Scientist: The target is the splicing factor U2AF 26 kDa subunit from Nosema, or possibly one domain of it: MNKPLCTFFSKTNSCKHGDDCIKTHKLLENSPCLVLKNLYFYPQNDTKNSLSDFEIQLHSEFFFEDIFTTLSLDYGEIKNLIIAQNSCKHILGNVYVQFESKSSAESAFLGLSTRTYFYSEIKVEKGAMFNISEGVCEDFLRRSCTKGGDCSYVHPIRISKKLIDELYLSQKYFLKRKII

The starting minibinder is: MDEKFKEKLEIAKPFMKEIIEEGQKNGFSQFEIRKKLKDFILKNYDEYFEKFKKFGLFAEIFFLIL

Backbone model:
């Protein structure tokens, strides 16, 4: 008798029960998505945090830009990038990336498995989802989620529209730039 | 970690805080302040981008200064 798929794991690569879950945790072989587990240290989750909300936002946006730019340049076009602000251990610090192509995701999986982020080991997983937006808490997007940091769906760090637009425009020019 | 690099990070802290404070006082948007901080990092740490060529260096410089 096969166990049913875990909805939380299939949408977020994460489950509060971990290996003790009574449901199936299945990764996809050919997903365009990857998850970098617990990569980002969101200052809001640090009990010793001395940064203001303004400084935390700058911190997050510098990280977002750095990840976006490096992954795009090294592995290929990014369709979507999400950083979790959740404080629960199974989602904490997760970075979700969706490439335009499955081959870019495969190259990134292999490449990131042997790299560090600065001096930190990168814990890369193949996505359990085909679209990283499926893991996002809709109530959080509407500012109505009451579960806070313990929510089992992803609460994305909010990134300014101007930065998002700048990064995707730069990606477009870089990917189309050819030496003629 | 290069000792000269560490010294430069400590010297940068008050300047980074000043850029943020002056930008907020003058009514600059977060995007405008972010660009000023980015320009500061790129100008003052250009030599280390060539030296280390390391994934995460850009953001880590900012993290270490804050």
């Amino acid at each position: 008798m096969n166990k049913p798929l875990c909805t939380f794991f299939s949408k977020t690569n994460s489950c509060k029960h971990g290996d003790d879950c009574i449901k199936t945790h299945k990764l996809l072989e050919n997903s365009p998505c990857l998850v970098l587990k617990n990569l980002y240290f969101y200052p809001q989750n640090d009990t010793k945090n001395s940064l203001s909300d303004f400084e935390i936002q700058l911190h997050s946006e510098f990280f977002f830009e750095d990840i976006f730019t490096t992954l795009s340049l090294d592995y290929g076009e990014i369709k979507n990038l999400i950083i979790a602000q959740n404080s629960c251990k199974h989602i904490l610090g997760n970075v979700y990336v969706q490439f335009e192509s499955k081959s870019s995701a495969e190259s990134a999986f292999l490449g990131l498995s042997t790299r560090t982020y600065f001096y930190s080991e990168i814990k890369v997983e193949k996505g359990a989802m085909f679209n990283i937006s499926e893991g996002v808490c809709e109530d959080f997007l509407r500012r109505s989620c009451t579960k806070g940091g313990d929510c089992s769906y992803v609460h994305p760090i909010r990134i300014s529209k101007k930065l998002i637009d700048e990064l995707y425009l730069s990606q477009k020019y870089f990917l189309k730039r050819k030496i003629i | 970690m290069d000792e000269k690099f560490k010294e430069k990070l400590e010297i940068a802290k008050p300047f980074m805080k000043e850029i943020i404070e002056e930008g907020q006082k003058n009514g600059f948007s977060q995007f405008e302040i972010r660009k000023k901080l980015k320009d500061f990092i790129l100008k003052n740490y250009d030599e280390y981008f060539e030296k280390f060529k390391k994934f995460g260096l850009f953001a880590e410089i900012f993290f270490l200064i804050l």

All structures and effects here come from computer predictions, with nothing measured in a lab.

The first trial is Phe52Tyr, in the binder's second helix, where the phenylalanine has no lasting contact with the target. What happens?

Colleague: Predicted affinity increases, so this design becomes the reference. Tyr52 makes no steady contact either, though binder Leu66 now reaches target His59. Any benefit from the added hydroxyl is probably indirect.

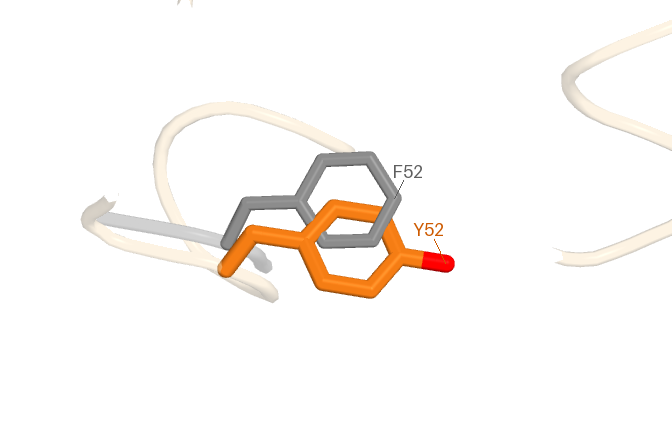
Phe52Tyr, with the old side chain gray and the new one orange; target residues, blue in these close-ups, are too distant to appear here. Here and below, any dashes link polar atoms that lie close in one sampled model; the description keeps to bonds found in a majority of the models.

Scientist: What about Leu57Ala, in the third helix? The leucine only grazes target Asp66.

Colleague: It underperforms in silico. Ala57 rests against target Phe118, so lost contact is no obvious explanation. Perhaps the larger side chain supports the binder's own packing.

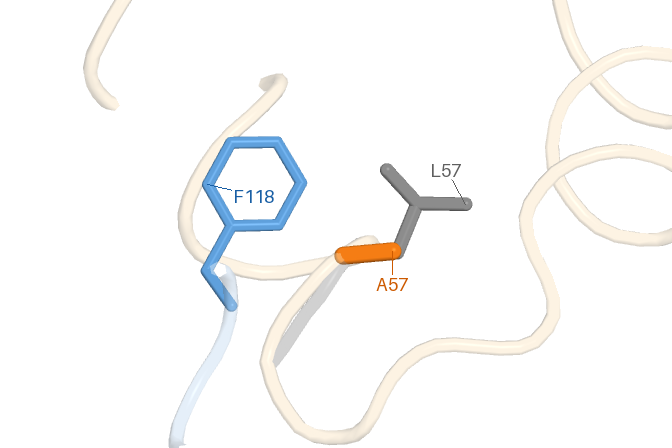
Leu57Ala beside target Phe118.

Scientist: Glu60, on the same helix, lies against target Phe118. How does Glu60Phe fare?

Colleague: Predicted binding is weaker. Phe60 still meets Phe118, but pairing the rings brings no advantage. This position may suit a flexible, polar side chain.

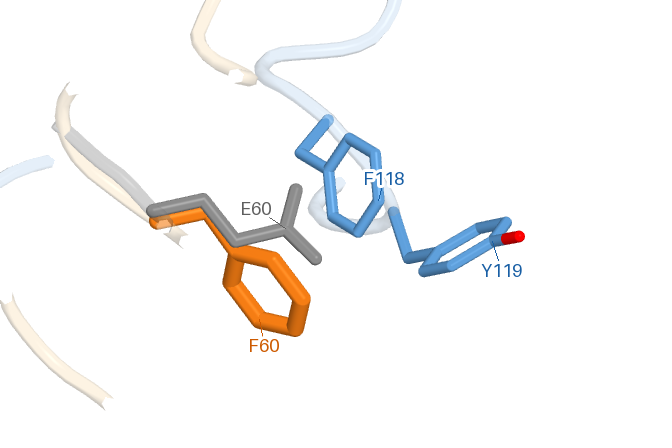
Glu60Phe with target Phe118 and Tyr119.

Scientist: Next is Phe55Pro, in the loop before the third helix. Phe55 nestles among target Ile67, Thr70, Arg115, Tyr117 and Ile122, and forms a backbone-to-backbone hydrogen bond with Phe118.

Colleague: The predicted effect is strongly negative. Pro55 merely brushes Thr70 and Arg115, and binder Lys54 loses its packing against target Phe118 and Tyr119. Proline lacks both the large ring and a backbone NH, so it probably cannot anchor the loop.

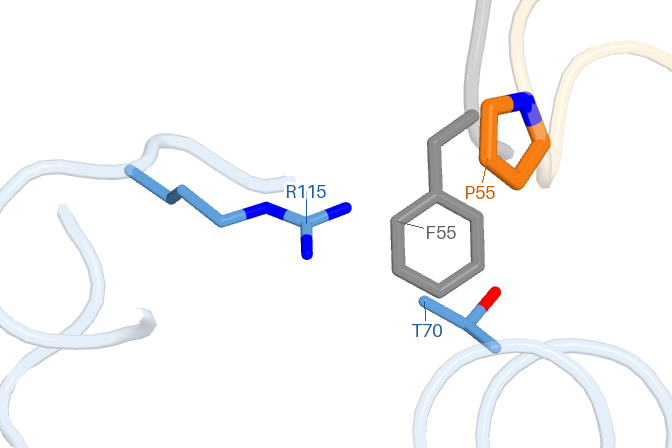
Phe55Pro near target Thr70 and Arg115, with the old binder overlaid on the new pose.

Scientist: And Phe58Thr, in the third helix? That ring sits against target Phe62 and Asp66.

Colleague: It is expected to hurt. Thr58 keeps touching Phe62, and its backbone hydrogen-bonds to Asp66, but the binder's Lys54 packing and Phe55 backbone bond to target Phe118 disappear. A large ring here may help hold the neighboring loop in place.

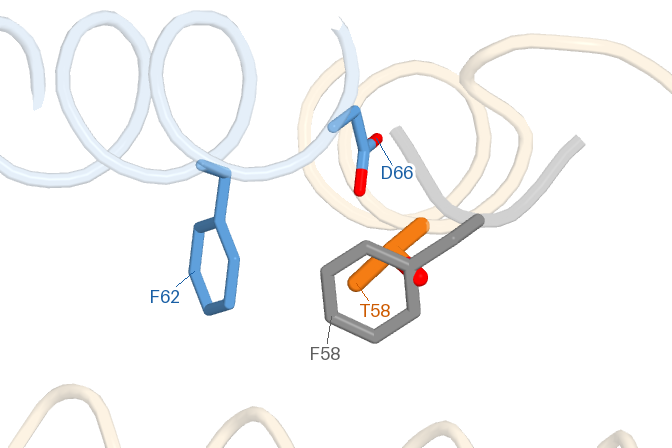
Phe58Thr with target Phe62 and Asp66.

Scientist: Lys51Glu reverses a charge in the second helix, at a residue with no steady target contact. What follows?

Colleague: Predicted affinity decreases. Glu51 also stays clear of the target, and binder Leu66 slips off target His59. The contacts give no clear cause, though longer-range electrostatics could contribute.

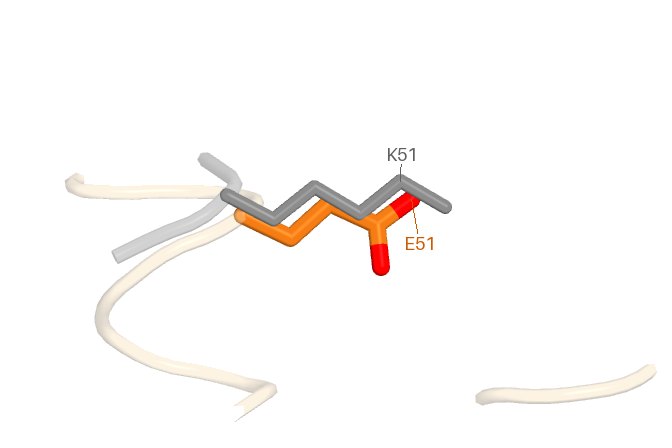
Lys51Glu, with no target residue near enough to show.

Scientist: The binder's Phe63, in the third helix, touches His59 and Phe63 of the target. What does Phe63Leu do?

Colleague: It weakens predicted binding. Leu63 retains His59 but no longer reaches the target's Phe63, and binder Leu66 loses His59. Leucine is hydrophobic too, but apparently lacks the reach and flat face this aromatic patch suits.

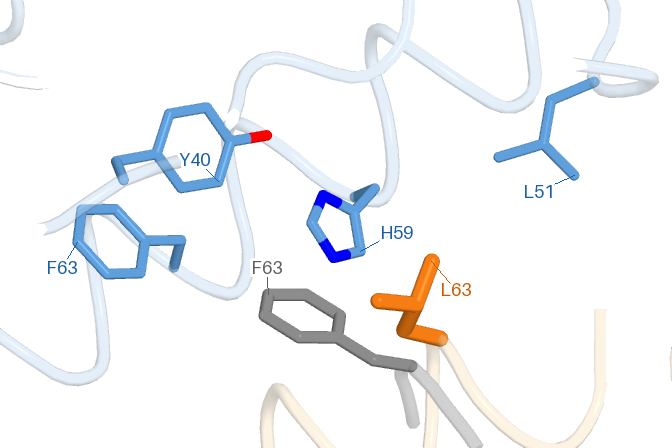
Phe63Leu among target Tyr40, Leu51, His59 and Phe63.

Scientist: Back at the leucine that skims target Asp66, how about Leu57Ile?

Colleague: Predicted affinity is essentially unchanged, so the reference keeps leucine. Ile57 contacts target Phe118, as alanine does. Their different outcomes suggest that hydrophobic bulk matters more here than that contact.

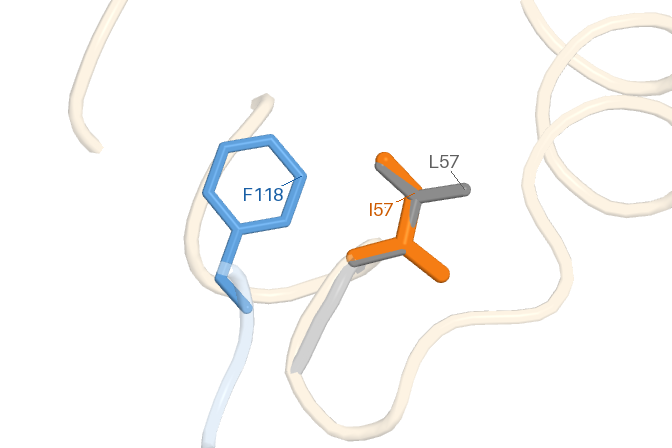
Leu57Ile beside target Phe118.

Scientist: Phe55Asn puts a polar side chain in place of the ring lodged between target Ile67, Thr70, Arg115, Tyr117 and Ile122. What is the result?

Colleague: It underperforms badly in silico. Asn55 makes only glancing contact with target Thr116, Tyr117 and Phe118. Asparagine has the backbone NH that proline lacks, so the shared problem is probably the missing ring in a largely hydrophobic pocket.

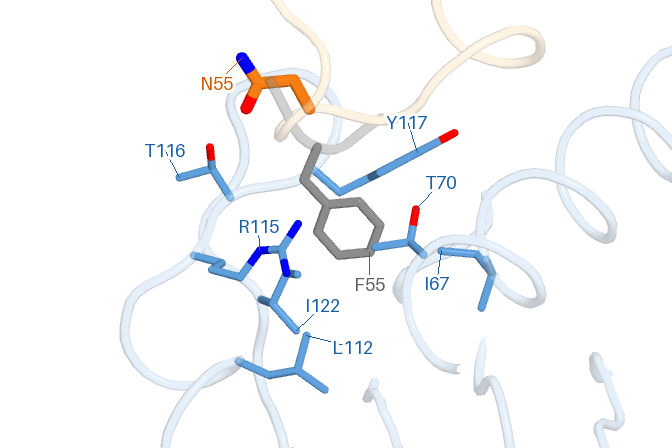
Phe55Asn with target residues including Ile67, Thr70, Arg115, Tyr117 and Ile122.

Scientist: Gln30Asn shortens a second-helix side chain that touches target Phe54, Gln57 and Leu58. How does it compare?

Colleague: It outperforms the reference in silico and replaces it, carrying Tyr52 along. Asn30 touches only Phe54. Elsewhere, binder Arg34 gains a salt bridge to target Glu61, binder Phe31 reaches target Leu163, and binder Met1 meets target Phe118, while the binder's Phe62 loses some packing. The shorter amide may let the helix settle more favorably.

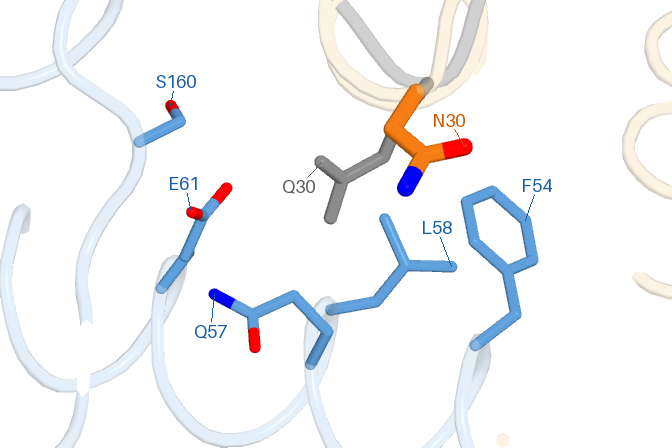
Gln30Asn near target Phe54, Gln57, Leu58 and Glu61.

Scientist: On this reference, Glu60 still leans on target Phe118. What does Glu60Phe do here?

Colleague: Predicted affinity decreases sharply. The ring touches Phe118, but the binder's Met1 loses that residue, and its Phe31 loses target Leu163. Phenylalanine is disfavored in both backgrounds, possibly because of its rigid bulk or the missing charge.

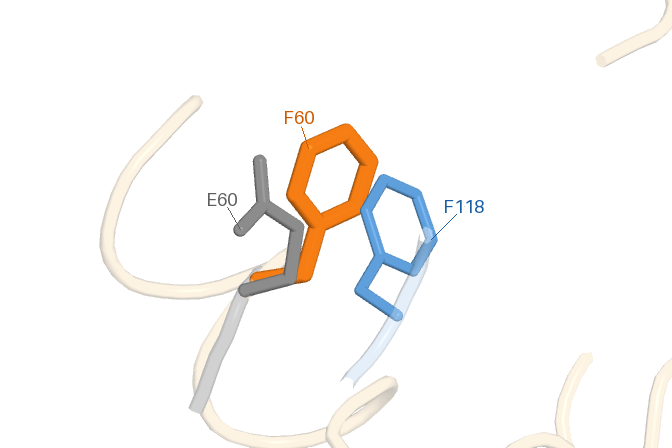
Glu60Phe against target Phe118.

Scientist: And Phe55Pro in this background, where Phe55 has the same pocket and the same backbone bond to target Phe118?

Colleague: Predicted binding is far weaker. The pose is too uncertain to describe contacts, but the outcome fits the idea that this ring anchors the interface.

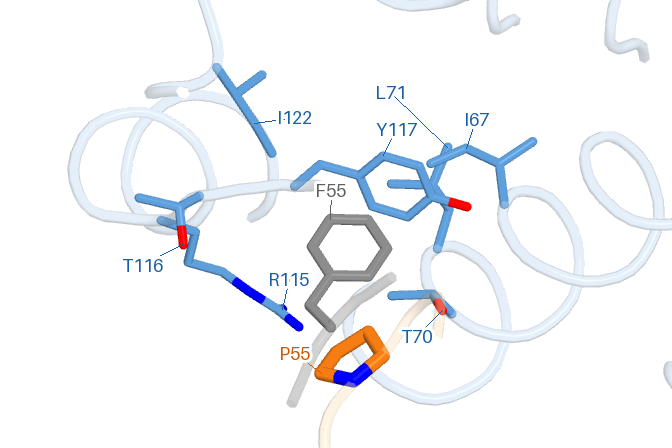
Phe55Pro with target residues including Ile67, Thr70, Arg115, Tyr117 and Ile122.

Scientist: Ala59Ser adds a hydroxyl in the third helix. The alanine sits against target Phe63 and Asp66, and its backbone hydrogen-bonds to Asp66.

Colleague: The predicted effect is negative. Ser59 preserves those contacts and adds hydrogen bonds to target Asp66 and Tyr117, while binder Lys54 loses its bond to the backbone of target Phe118. The new bonds may not repay the cost of stripping water from a hydroxyl, and serine also favors helices less than alanine does.

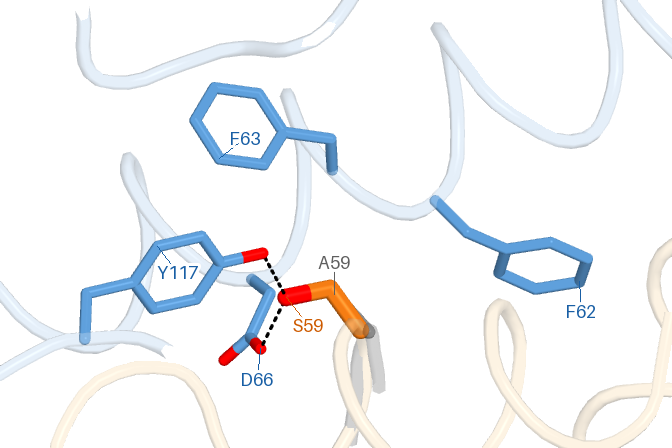
Ala59Ser with target Phe62, Phe63, Asp66 and Tyr117.

Scientist: At the binder's N-terminus, Met1 touches target Phe118. What about Met1Ser?

Colleague: That is expected to hurt considerably. Ser1 has no stable contact, and the binder also loses the Arg34 salt bridge to target Glu61 and the Leu37 contact with target Leu58. The penalty may reflect a wider shift in the pose.

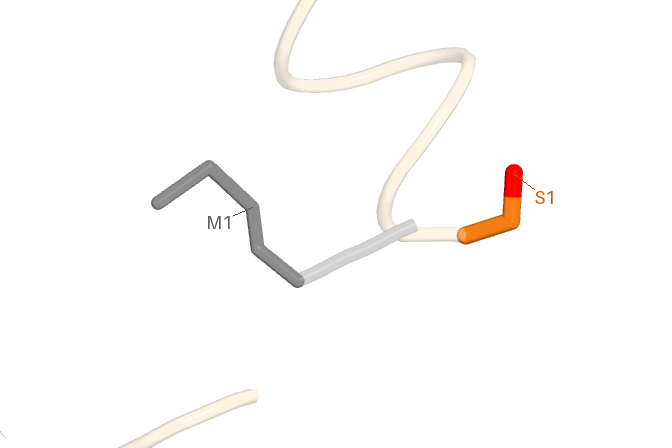
Met1Ser, with the old binder overlaid on the new pose and no target residue close enough to draw.

Scientist: Binder Phe58 now lies along target Phe62, Glu65 and Asp66. How does Phe58Tyr fare?

Colleague: The predicted effect is about neutral, and phenylalanine stays. Tyr58 keeps those contacts and hydrogen-bonds to Glu65. Taken with threonine, this suggests the ring is what counts. Binder Met1 also leaves target Phe118 without a net penalty, so that contact alone hardly explains the Met1Ser result.

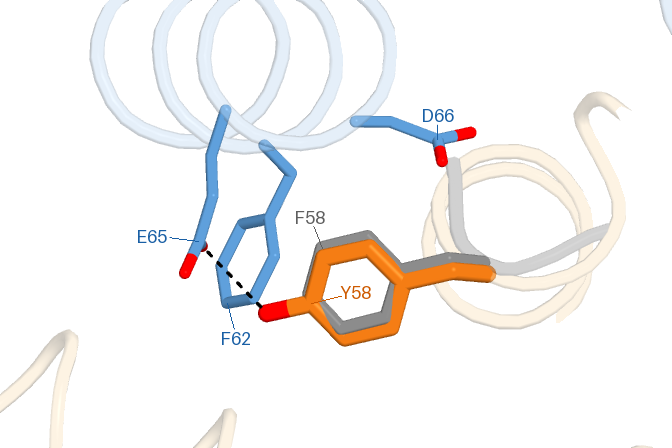
Phe58Tyr with target Phe62, Glu65 and Asp66.

Scientist: Gly56, in the loop beside Phe55, lightly touches target Asp66, Tyr117 and Phe118. What happens with Gly56Glu?

Colleague: Predicted affinity drops steeply. Glu56 presses against Asp66, bringing like charges together, while binder Arg34 and Leu37 lose their respective links to target Glu61 and Leu58. Repulsion could contribute, but so could crowding.

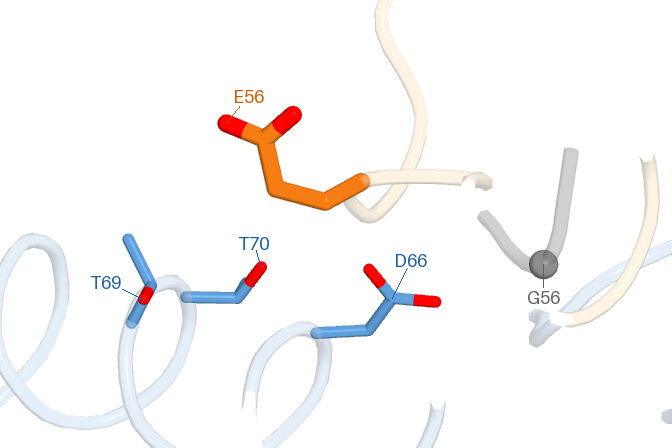
Gly56Glu near target Asp66, Thr69 and Thr70, with the old binder overlaid on the new pose.

Scientist: Gly56Ile gives that same lightly touching position an uncharged side chain. And then?

Colleague: It too is predicted to bind far more weakly. Ile56 finds no steady partner, and the same distant contacts vanish. Charge cannot explain both results, so the loop probably needs glycine's small size or backbone freedom.

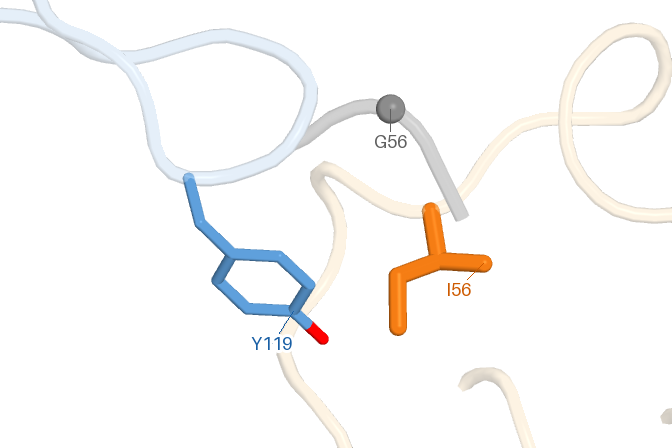
Gly56Ile near target Tyr119, with the old binder overlaid on the new pose.

Scientist: Arg34, in the second helix, lies against target Leu58, Glu61, Phe62 and Leu163, with salt bridges to Glu61 and Glu65. What does Arg34Tyr do?

Colleague: Predicted binding is stronger, and this becomes the reference. Tyr34 keeps that packing and hydrogen-bonds to Glu65 and the backbone of Glu61. Binder Lys38 and Ile41 also come against target Phe62. The ring probably suits the hydrophobic surface, while its hydroxyl serves the polar edge, making the salt bridges dispensable.

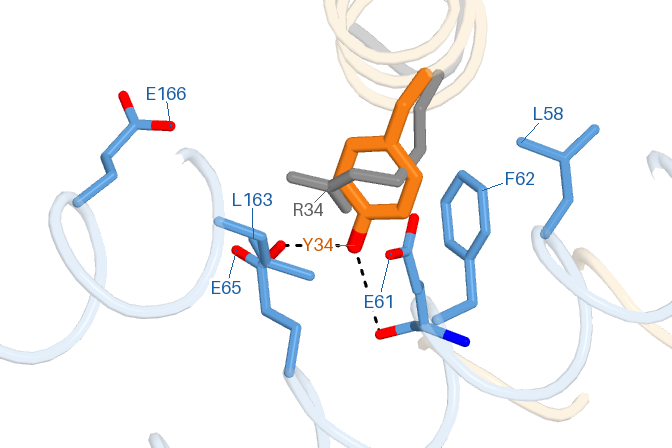
Arg34Tyr among target Leu58, Glu61, Phe62, Glu65, Leu163 and Glu166.

Scientist: Which design comes out best overall?

Colleague: The one combining Phe52Tyr, Gln30Asn and Arg34Tyr. It far outperforms the start in silico, with a confidently predicted interface. Its sequence is: MDEKFKEKLEIAKPFMKEIIEEGQKNGFSNFEIYKKLKDFILKNYDEYFEKYKKFGLFAEIFFLIL

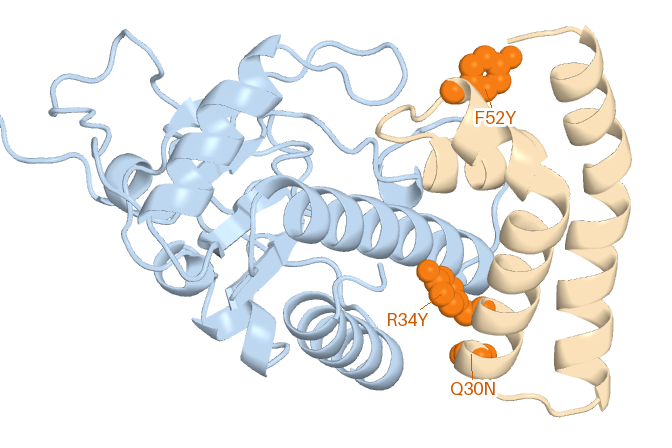
The final complex, with the target pale blue, the binder pale orange and the side chains that differ from the start as orange spheres.

Scientist: So what does this target want from a binder?

Colleague: The predictions favor an aromatic anchor at binder position 55, filling the pocket around target Ile67, Thr70, Tyr117 and Ile122 and bonding through its backbone to Phe118, with glycine next door at 56.

Along the target's helical face, they favor phenylalanine or tyrosine at binder position 58, alanine at 59 and phenylalanine at 63. Tyrosine at 34 suits the place where target Leu58, Phe62 and Leu163 meet acidic residues, and the shorter asparagine is preferred at 30. Binder Ile20, Ile33, Leu37 and Phe62 add hydrophobic packing, while Lys35 and Lys38 pair with target Glu166 and Glu65, although no trial tests these.

For less clear reasons, the predictions also prefer the binder's Met1, Lys51, Tyr52 and Glu60, and leucine or isoleucine at 57. They disfavor replacing the rings at 55, 58 and 63 with smaller side chains, adding bulk at 56, and placing serine at 59 or phenylalanine at 60. An extra hydrogen bond alone is no guarantee of stronger predicted binding.